Side-chain changes in a nanobody designed against Shewanella nuclear transport factor 2

The target is nuclear transport factor 2 from Shewanella, and the sequence used may be a single domain of the protein. The binder is a nanobody (VHH), and both chains are numbered sequentially as shown. All structures and outcomes are computed rather than measured, with each effect taken from a comparison of predicted interfaces.

Target sequence: MISEQFGLGVVSSYIEFLNTGNFEGIASLYSKNAIVEDPIGSDKIVGRTAIRDFYRQAVLGVHQVNQLGQVRVANNEIAFPFEVILANDPTLTISVIDTFKLNDEGEIDTMRAFWGPGNVTSL

Starting nanobody: QVQLQESGGGLVQAGGSLRLSCAASGTDSNIIEAGWYRQAPGKERELVASIDGNDSTNYADSVKGRFTISRDNAKNTVYLQMNSLKPEDTAVYYCAVVINTKGRWFSISLYWGQGTQVTVSS

Structure prediction before any mutation:
Amino acid sequence: MISEQFGLGVVSSYIEFLNTGNFEGIASLYSKNAIVEDPIGSDKIVGRTAIRDFYRQAVLGVHQVNQLGQVRVANNEIAFPFEVILANDPTLTISVIDTFKLNDEGEIDTMRAFWGPGNVTSL
Amino acid sequence: QVQLQESGGGLVQAGGSLRLSCAASGTDSNIIEAGWYRQAPGKERELVASIDGNDSTNYADSVKGRFTISRDNAKNTVYLQMNSLKPEDTAVYYCAVVINTKGRWFSISLYWGQGTQVTVSS
């Protein structure tokens, strides 16, 4: 069972790494055979190597990531709301909910990102 | 590379109508969100109408009831139907569209048209 404090730490690290462009740090949060689905309905990204390459591109798109509300930690699962302000056009903001499922070692086995066209806002 | 083609502007008498079009090319991806902005001489650019990813529309108070924004996803085109035109509607009109070229949040970008002149004579 994952403690609430540990789960909060995973989210804090994830957001900090996105904000600092640290895609190696993000990849280290994931298990070897983890799966990312971002957004829901897209092709899954499987394995830490592919996930690292995905985040190498993703961090280039970040101007700022802001947590929008309380992180929920329940058993080995985490859900949290955040927004991404885009680097190439800071008038664009994407509102997202991520979920993580952690393994017994506290690594992310599954990440699912909930966002769609209705979650894109401009200034 | 995404390109926008604006058309439909020109000279019209007060009370008349024009329909502006903004077609996106260079991508197979649909328009997520779009808007029409205008800028008259000596004034700041202002939002005229917008349509978001849920097809909700928003209008400046000065054009409500006279202008209608719409889109045709099959043609990747956004329209502004402008009715009951007034001289104060005279401006350069710009379309702006948001497109996700690769299906990831970090491939979402805003694109601007070059502008089309609308002149309403009394």
């Amino acid at each position: 069972m994952i403690s609430e404090q540990f789960g909060l730490g995973v989210v804090s690290s994830y957001i900090e790494f996105l904000n600092t462009g640290n895609f190696e740090g993000i990849a280290s949060l994931y298990s070897k055979n983890a799966i990312v689905e971002d957004p829901i309905g897209s092709d899954k990204i499987v394995g830490r190597t592919a996930i690292r390459d995905f985040y190498r591109q993703a961090v280039l798109g970040v101007h700022q990531v802001n947590q929008l509300g309380q992180v929920r930690v329940a058993n080995n699962e985490i859900a949290f709301p955040f927004e991404v302000i885009l680097a190439n056009d800071p008038t664009l903001t994407i509102s997202v909910i991520d979920t993580f499922k952690l393994n017994d070692e506290g690594e992310i086995d599954t990440m699912r990102a909930f966002w769609g066209p209705g979650n894109v806002t401009s200034l | 590379q995404v390109q926008l083609q604006e058309s439909g502007g020109g000279l019209v008498q007060a009370g008349g109508s024009l329909r502006l079009s903004c077609a996106a090319s260079g991508t197979d991806s649909n328009i997520i969100e779009a808007g029409w902005y205008r800028q008259a001489p000596g004034k700041e650019r202002e939002l005229v109408a917008s349509i978001d990813g849920n097809d909700s529309t928003n209008y400046a108070d000065s054009v409500k009831g006279r202008f209608t924004i719409s889109r045709d996803n099959a043609k990747n085109t956004v329209y502004l139907q402008m009715n009951s035109l007034k001289p104060e509607d005279t401006a350069v009109y710009y379309c702006a569209v948001v497109i996700n070229t690769k299906g990831r949040w970090f491939s979402i970008s805003l694109y601007w048209g070059q502008g089309t002149q609308v002149t309403v004579s009394s």

The site on the target combines a largely hydrophobic strand surface (Val84, Leu86, Leu92, Ile94, Trp115), a helix bearing Phe54, Gln57, Ala58 and Gly61, and a C-terminal stretch from Pro117 to Ser122. Loops carrying Asp38, Ser42, Asp43, Asp89 and Thr91 add polar groups. Each mutant is built on and compared with the incumbent, the best design up to that point, which is initially the starting nanobody.

Changing Ile108 to Trp in CDR3 sends computed binding sharply down. The isoleucine packs against target Leu86, Ile94, Trp115 and Val120, whereas the mutant cannot be placed reliably on the target at all. The indole ring is probably too bulky for this space, and Ile108 stays.

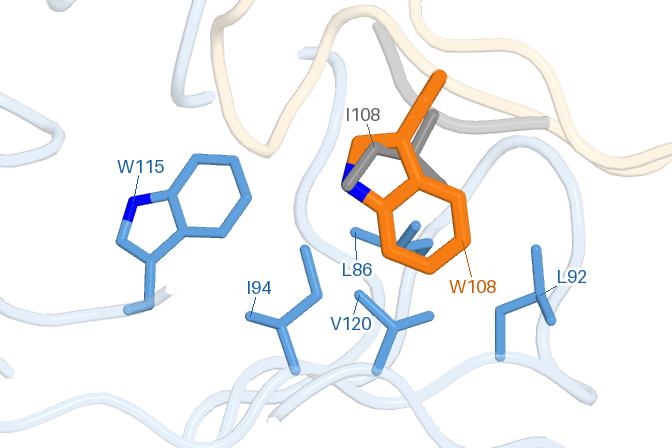
Ile108 to Trp is shown near target Leu86, Ile94, Trp115 and Val120, with the old side chain gray, the new one orange and target residues blue, as in all close-ups. Dashes in these pictures mark polar contacts in a single prediction; some don't hold up in repeat predictions, and the text doesn't count them.

Ser109 to Ala, also in CDR3, leaves computed binding essentially level. The serine only grazes target Leu92, and the alanine grazes Asn88 and Leu92, so the hydroxyl appears to contribute little. A new hydrogen bond from the backbone of binder Ile108 to target Asn88 brings no net gain, and the change is not kept.

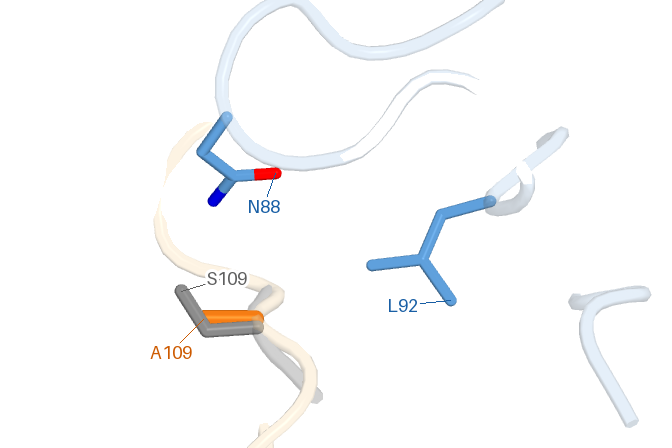
Ser109 to Ala is shown with target Asn88 and Leu92.

The mutant with Leu110 to Arg in CDR3 outperforms the incumbent in silico. Leucine rests against target Asp89, a nonpolar group beside a carboxylate. Arginine forms a salt bridge with that aspartate, hydrogen bonds to target Thr91 and packs against Leu92, which suggests a better match to this acidic loop. This mutant becomes the incumbent.

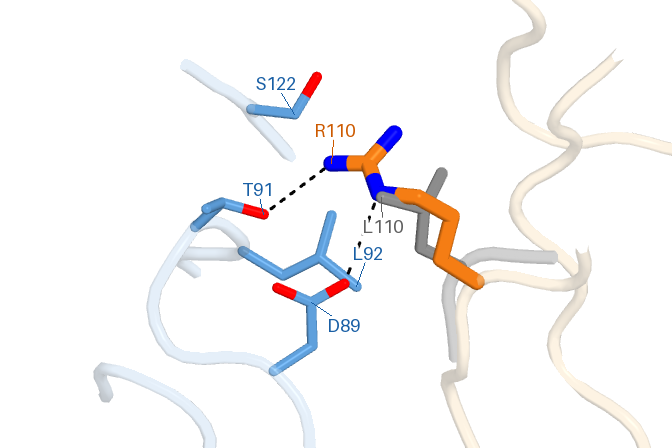
Leu110 to Arg is shown with target Asp89, Thr91, Leu92 and Ser122.

Asn54 to Phe in CDR2, together with Phe106 to Asn in CDR3, is disfavored by the calculation. At binder position 54, a marginal contact with target Gly118 becomes real packing. At 106, a ring lying against target Phe54, Gln57 and Ala58 gives way to an amide that touches Ala58 and hydrogen bonds to the Gln57 backbone. Lost cover of the helix is a plausible cause, but the effects cannot be separated, and neither change is retained.

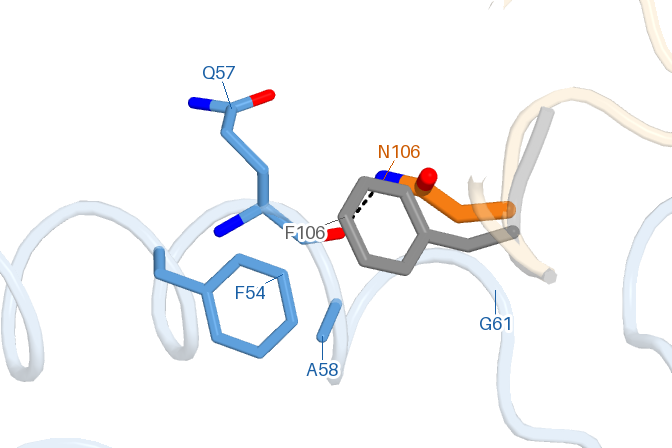
Phe106 to Asn is shown with target Phe54, Gln57, Ala58 and Gly61.

With Asn100 to Tyr and Ile108 to Phe, both in CDR3, computed binding falls steeply. In the incumbent, Asn100 just reaches target Trp115 and Ile108 sits among hydrophobic side chains, but the mutant yields no dependable docked structure. Crowding at 108 would agree with the tryptophan result, although the tyrosine may also be responsible. Both changes are dropped.

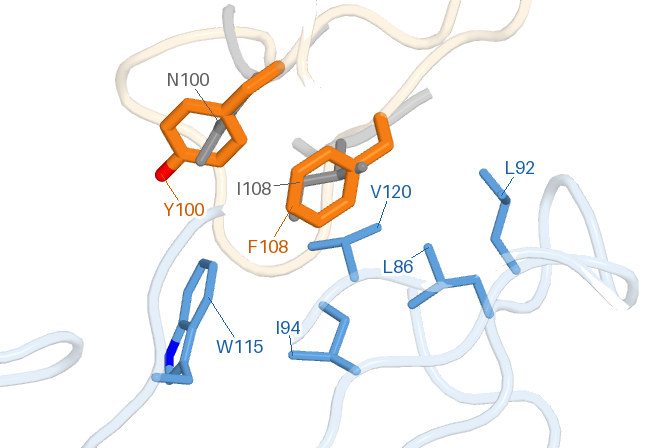
Ile108 to Phe and Asn100 to Tyr are shown with target Leu86, Leu92, Ile94, Trp115 and Val120.

Glu33 to Gln in CDR1 makes no appreciable difference to the calculation. Glutamine preserves the glutamate's hydrogen bond to target Ser122, adds one to the Val120 backbone and packs against Val120, while binder Ile108 loses its contact with that valine. These shifts may offset each other, and the charge at 33 seems dispensable. The incumbent stands.

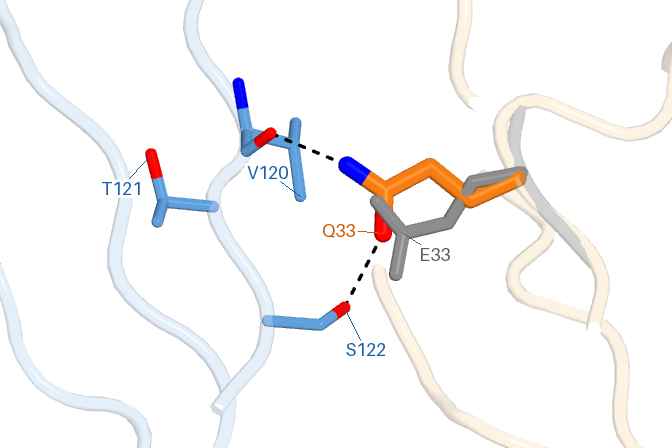
Glu33 to Gln is shown with target Val120, Thr121 and Ser122.

Phe106 to Thr underperforms in silico. The smaller side chain retains contact with target Ala58 but no longer reaches Phe54 or Gln57. Since this change is made alone, it supports the inference that the helix face is best covered by a large nonpolar group such as the phenyl ring. Phe106 is kept.

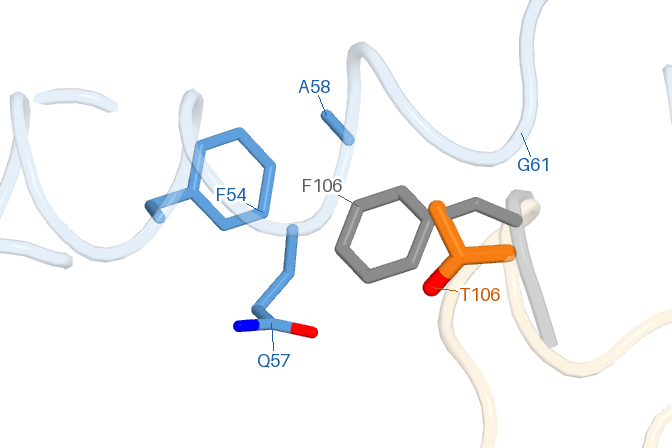
Phe106 to Thr is shown with target Phe54, Gln57, Ala58 and Gly61.

For Glu33 to Thr, computed binding is about unchanged. The hydrogen bond to target Ser122 disappears, and threonine makes only glancing contact with Val120 and Ser122. That bond is apparently worth little, perhaps because water can satisfy the same groups. The change is not adopted.

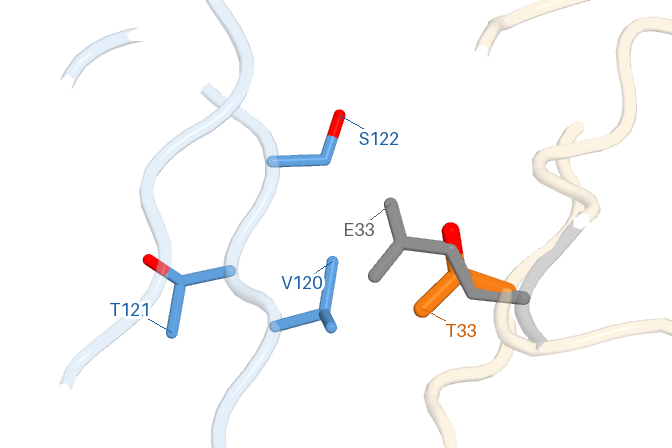
Glu33 to Thr is shown with target Val120, Thr121 and Ser122.

Glu33 to Ile raises computed binding. In place of the hydrogen bond to target Ser122, isoleucine packs along Val120, Thr121 and Ser122. Threonine is also branched but is shorter and polar, and glutamine packs only against Val120, so the gain probably comes from broader nonpolar contact with this strand. Ile33 joins Arg110 in the new incumbent.

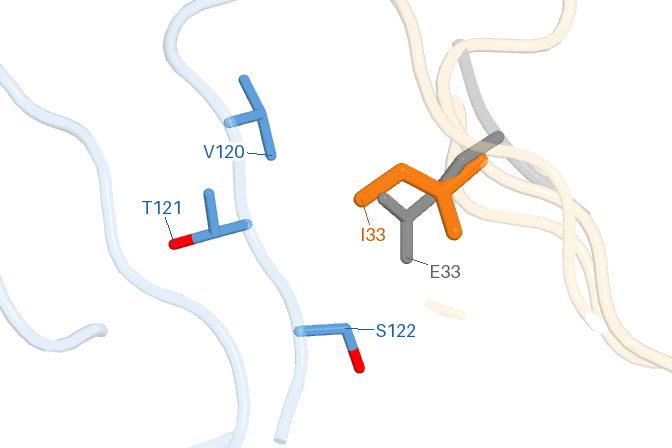
Glu33 to Ile is shown with target Val120, Thr121 and Ser122.

Trp105 to Phe in CDR3 performs on a par with the incumbent in silico. Both rings contact target Ala58, Gly61, Val62, Val84, Leu86, Ile94 and Trp115, although binder Ile108 loses touch with Val120 in the mutant. The pocket between helix and strands seems to accept either aromatic, with no need for the indole nitrogen. The incumbent is unchanged.

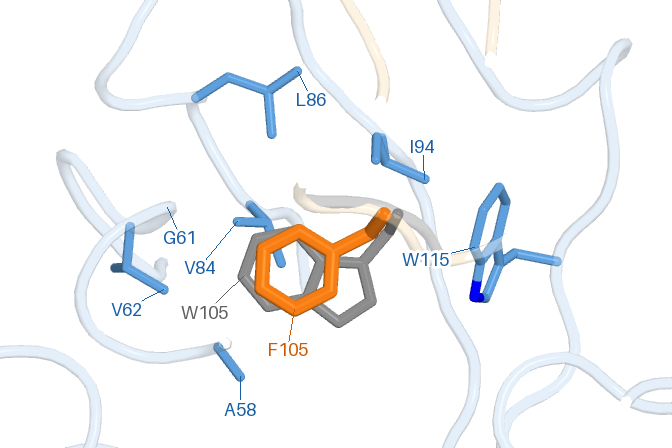
Trp105 to Phe is shown with target Ala58, Gly61, Val62, Val84, Leu86, Ile94 and Trp115.

Asn58 to Lys in CDR2 is neither favored nor disfavored by the calculation. The asparagine has no consistent contact with the target, and the longer lysine merely brushes target Ser122. The added charge finds no acidic partner, and the change is set aside.

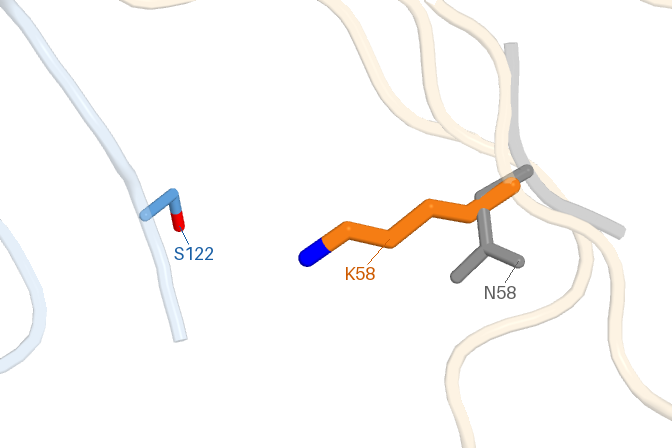
Asn58 to Lys is shown with target Ser122.

Computed binding holds steady with Ala34 to Gly in CDR1. Neither residue makes a lasting contact with the target, so removing the methyl group takes nothing directly from the interface. Ala34 remains.

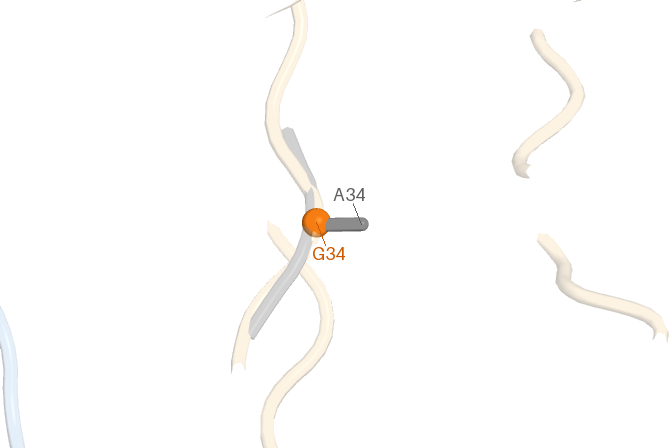
Ala34 to Gly is shown, with no target residue close enough to be drawn.

When Arg110 is changed to Glu, computed binding goes down. The salt bridge to target Asp89 is lost, along with hydrogen bonds to Thr91 and Ser122 and packing against Leu92. The glutamate instead puts a negative charge close to Asp89, where repulsion probably adds to the cost. The incumbent keeps its arginine.

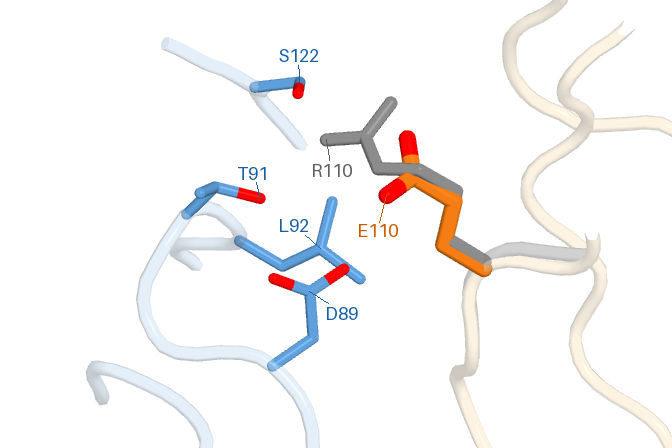
Arg110 to Glu is shown with target Asp89, Thr91, Leu92 and Ser122.

Gly53 to Ala in CDR2, combined with Trp105 to Phe, is favored by the calculation. Glycine only skims target Pro117 and Gly118, whereas the alanine methyl packs against the proline ring. Phe105 again keeps the tryptophan's partners, and binder Ile108 again loses target Val120. Because Trp105 to Phe alone is neutral on the same incumbent, the gain most likely comes from Ala53, though the two may act together. Both changes are carried forward.

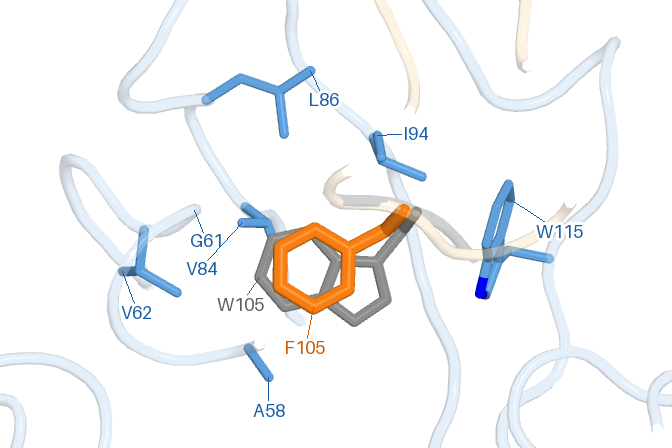
Trp105 to Phe is shown with target Ala58, Gly61, Val62, Val84, Leu86, Ile94 and Trp115.

Changing binder Asn54 to Asp has little effect on computed binding. The faint contact of asparagine with target Gly118 is lost, and aspartate finds no regular partner. The position appears peripheral for these small polar residues, and Asn54 stays.

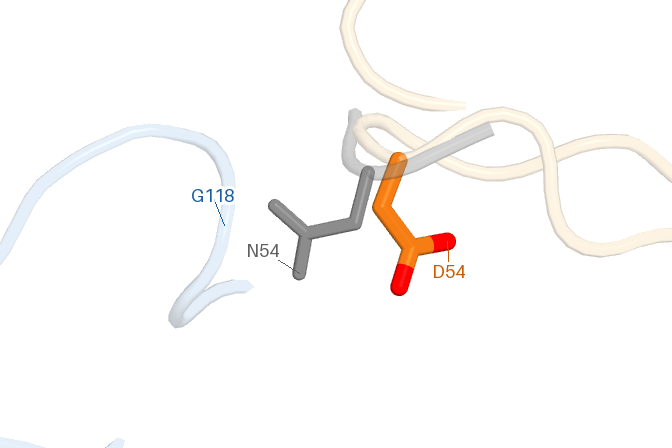
Asn54 to Asp is shown with target Gly118.

The mutant carrying Ala53 to Thr and Ile108 to Tyr underperforms by a wide margin in silico. Threonine packs against target Pro117 as alanine does. Tyrosine keeps target Leu86, Ile94 and Trp115, reaches Val120 and gains a backbone hydrogen bond to Asn88. However, binder Phe105 loses target Gly61 and Ile94, and binder Arg104 loses its hydrogen bond to the target Asp43 backbone. The larger ring may push the rest of CDR3 out of position, although a role for Thr53 cannot be excluded. Neither change is kept.

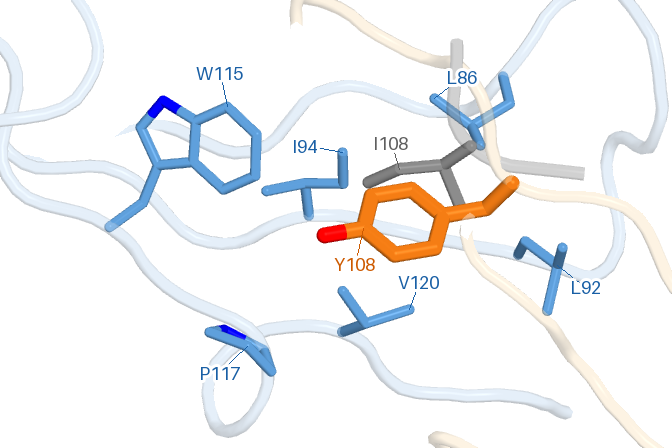
Ile108 to Tyr is shown with target Leu86, Leu92, Ile94, Trp115, Pro117 and Val120.

Arg110 to Leu, a return to the starting residue, lowers computed binding. Simple packing against target Asp89 replaces the salt bridge and the hydrogen bonds to Thr91 and Ser122, and a new bond from the binder Phe106 backbone to target Asn88 does not compensate. Arginine's advantage thus persists in the altered background, and it is retained.

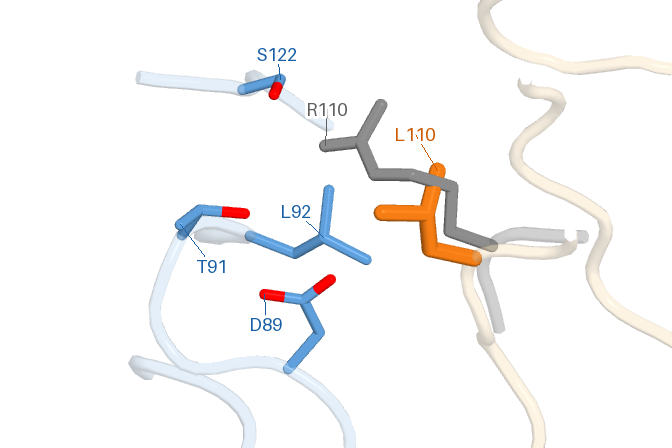
Arg110 to Leu is shown with target Asp89, Thr91, Leu92 and Ser122.

The calculation disfavors Ile32 to Leu in CDR1 paired with Asn100 to Leu in CDR3. Leu32 contacts target Pro117 and Val120 just as isoleucine does, and Leu100 turns a slight touch of target Trp115 into packing. The contacts do not explain the decline, which cannot be assigned to either change. The incumbent stands.

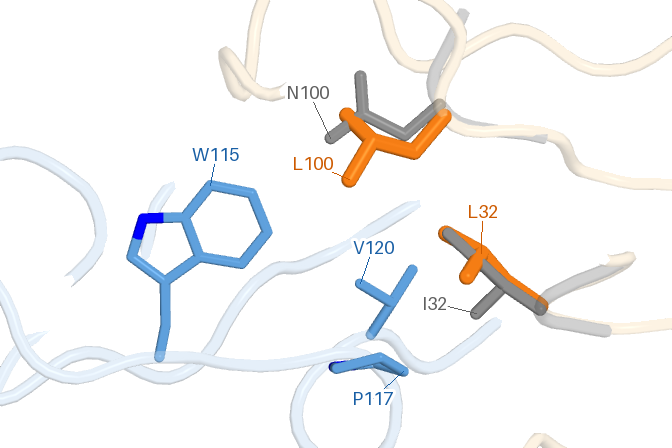
Ile32 to Leu and Asn100 to Leu are shown with target Trp115, Pro117 and Val120.

The best design overall carries Glu33 to Ile, Gly53 to Ala, Trp105 to Phe and Leu110 to Arg. It far outperforms the starting nanobody in silico, and its interface is predicted with confidence.

Final nanobody: QVQLQESGGGLVQAGGSLRLSCAASGTDSNIIIAGWYRQAPGKERELVASIDANDSTNYADSVKGRFTISRDNAKNTVYLQMNSLKPEDTAVYYCAVVINTKGRFFSISRYWGQGTQVTVSS

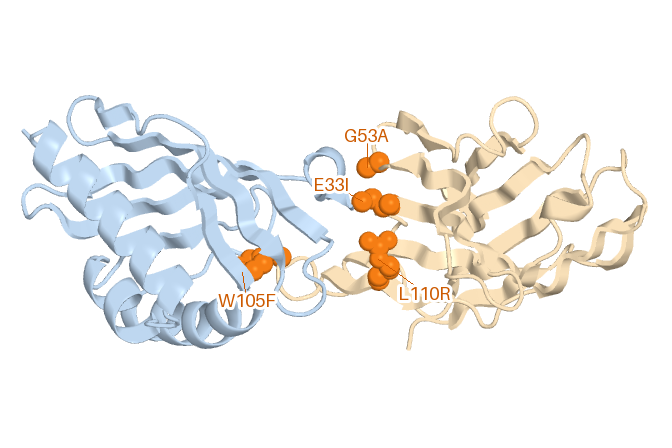
The final complex is shown with the target pale blue, the binder pale orange and the side chains that differ from the start as orange spheres.

Against this target, the predictions favor a hydrophobic CDR3 core with polar anchors on either side. Binder position 105 takes Phe or Trp in the pocket between helix and strands, Phe106 covers the helix at target Phe54, Gln57 and Ala58, and a compact Ile108 fits against target Leu86, Ile94 and Trp115. Arg110 supplies a positive charge for target Asp89 and hydrogen bonds to Thr91 and Ser122. Binder Arg104 bonds to target Ser42 and the Asp38 and Asp43 backbones, and binder Val98 packs against target Leu92, but neither is varied here. Along the target's Pro117 to Ser122 stretch, the predictions favor close nonpolar packing from Ile32, Ile33 and probably Ala53.

They argue against aromatic residues at binder position 108, all of which occur in mutants with much lower computed binding, against small polar residues at 106, and against Glu or Leu at 110. The changes made singly at binder positions 34, 54, 58 and 109, which scarcely engage the target, offer no predicted benefit.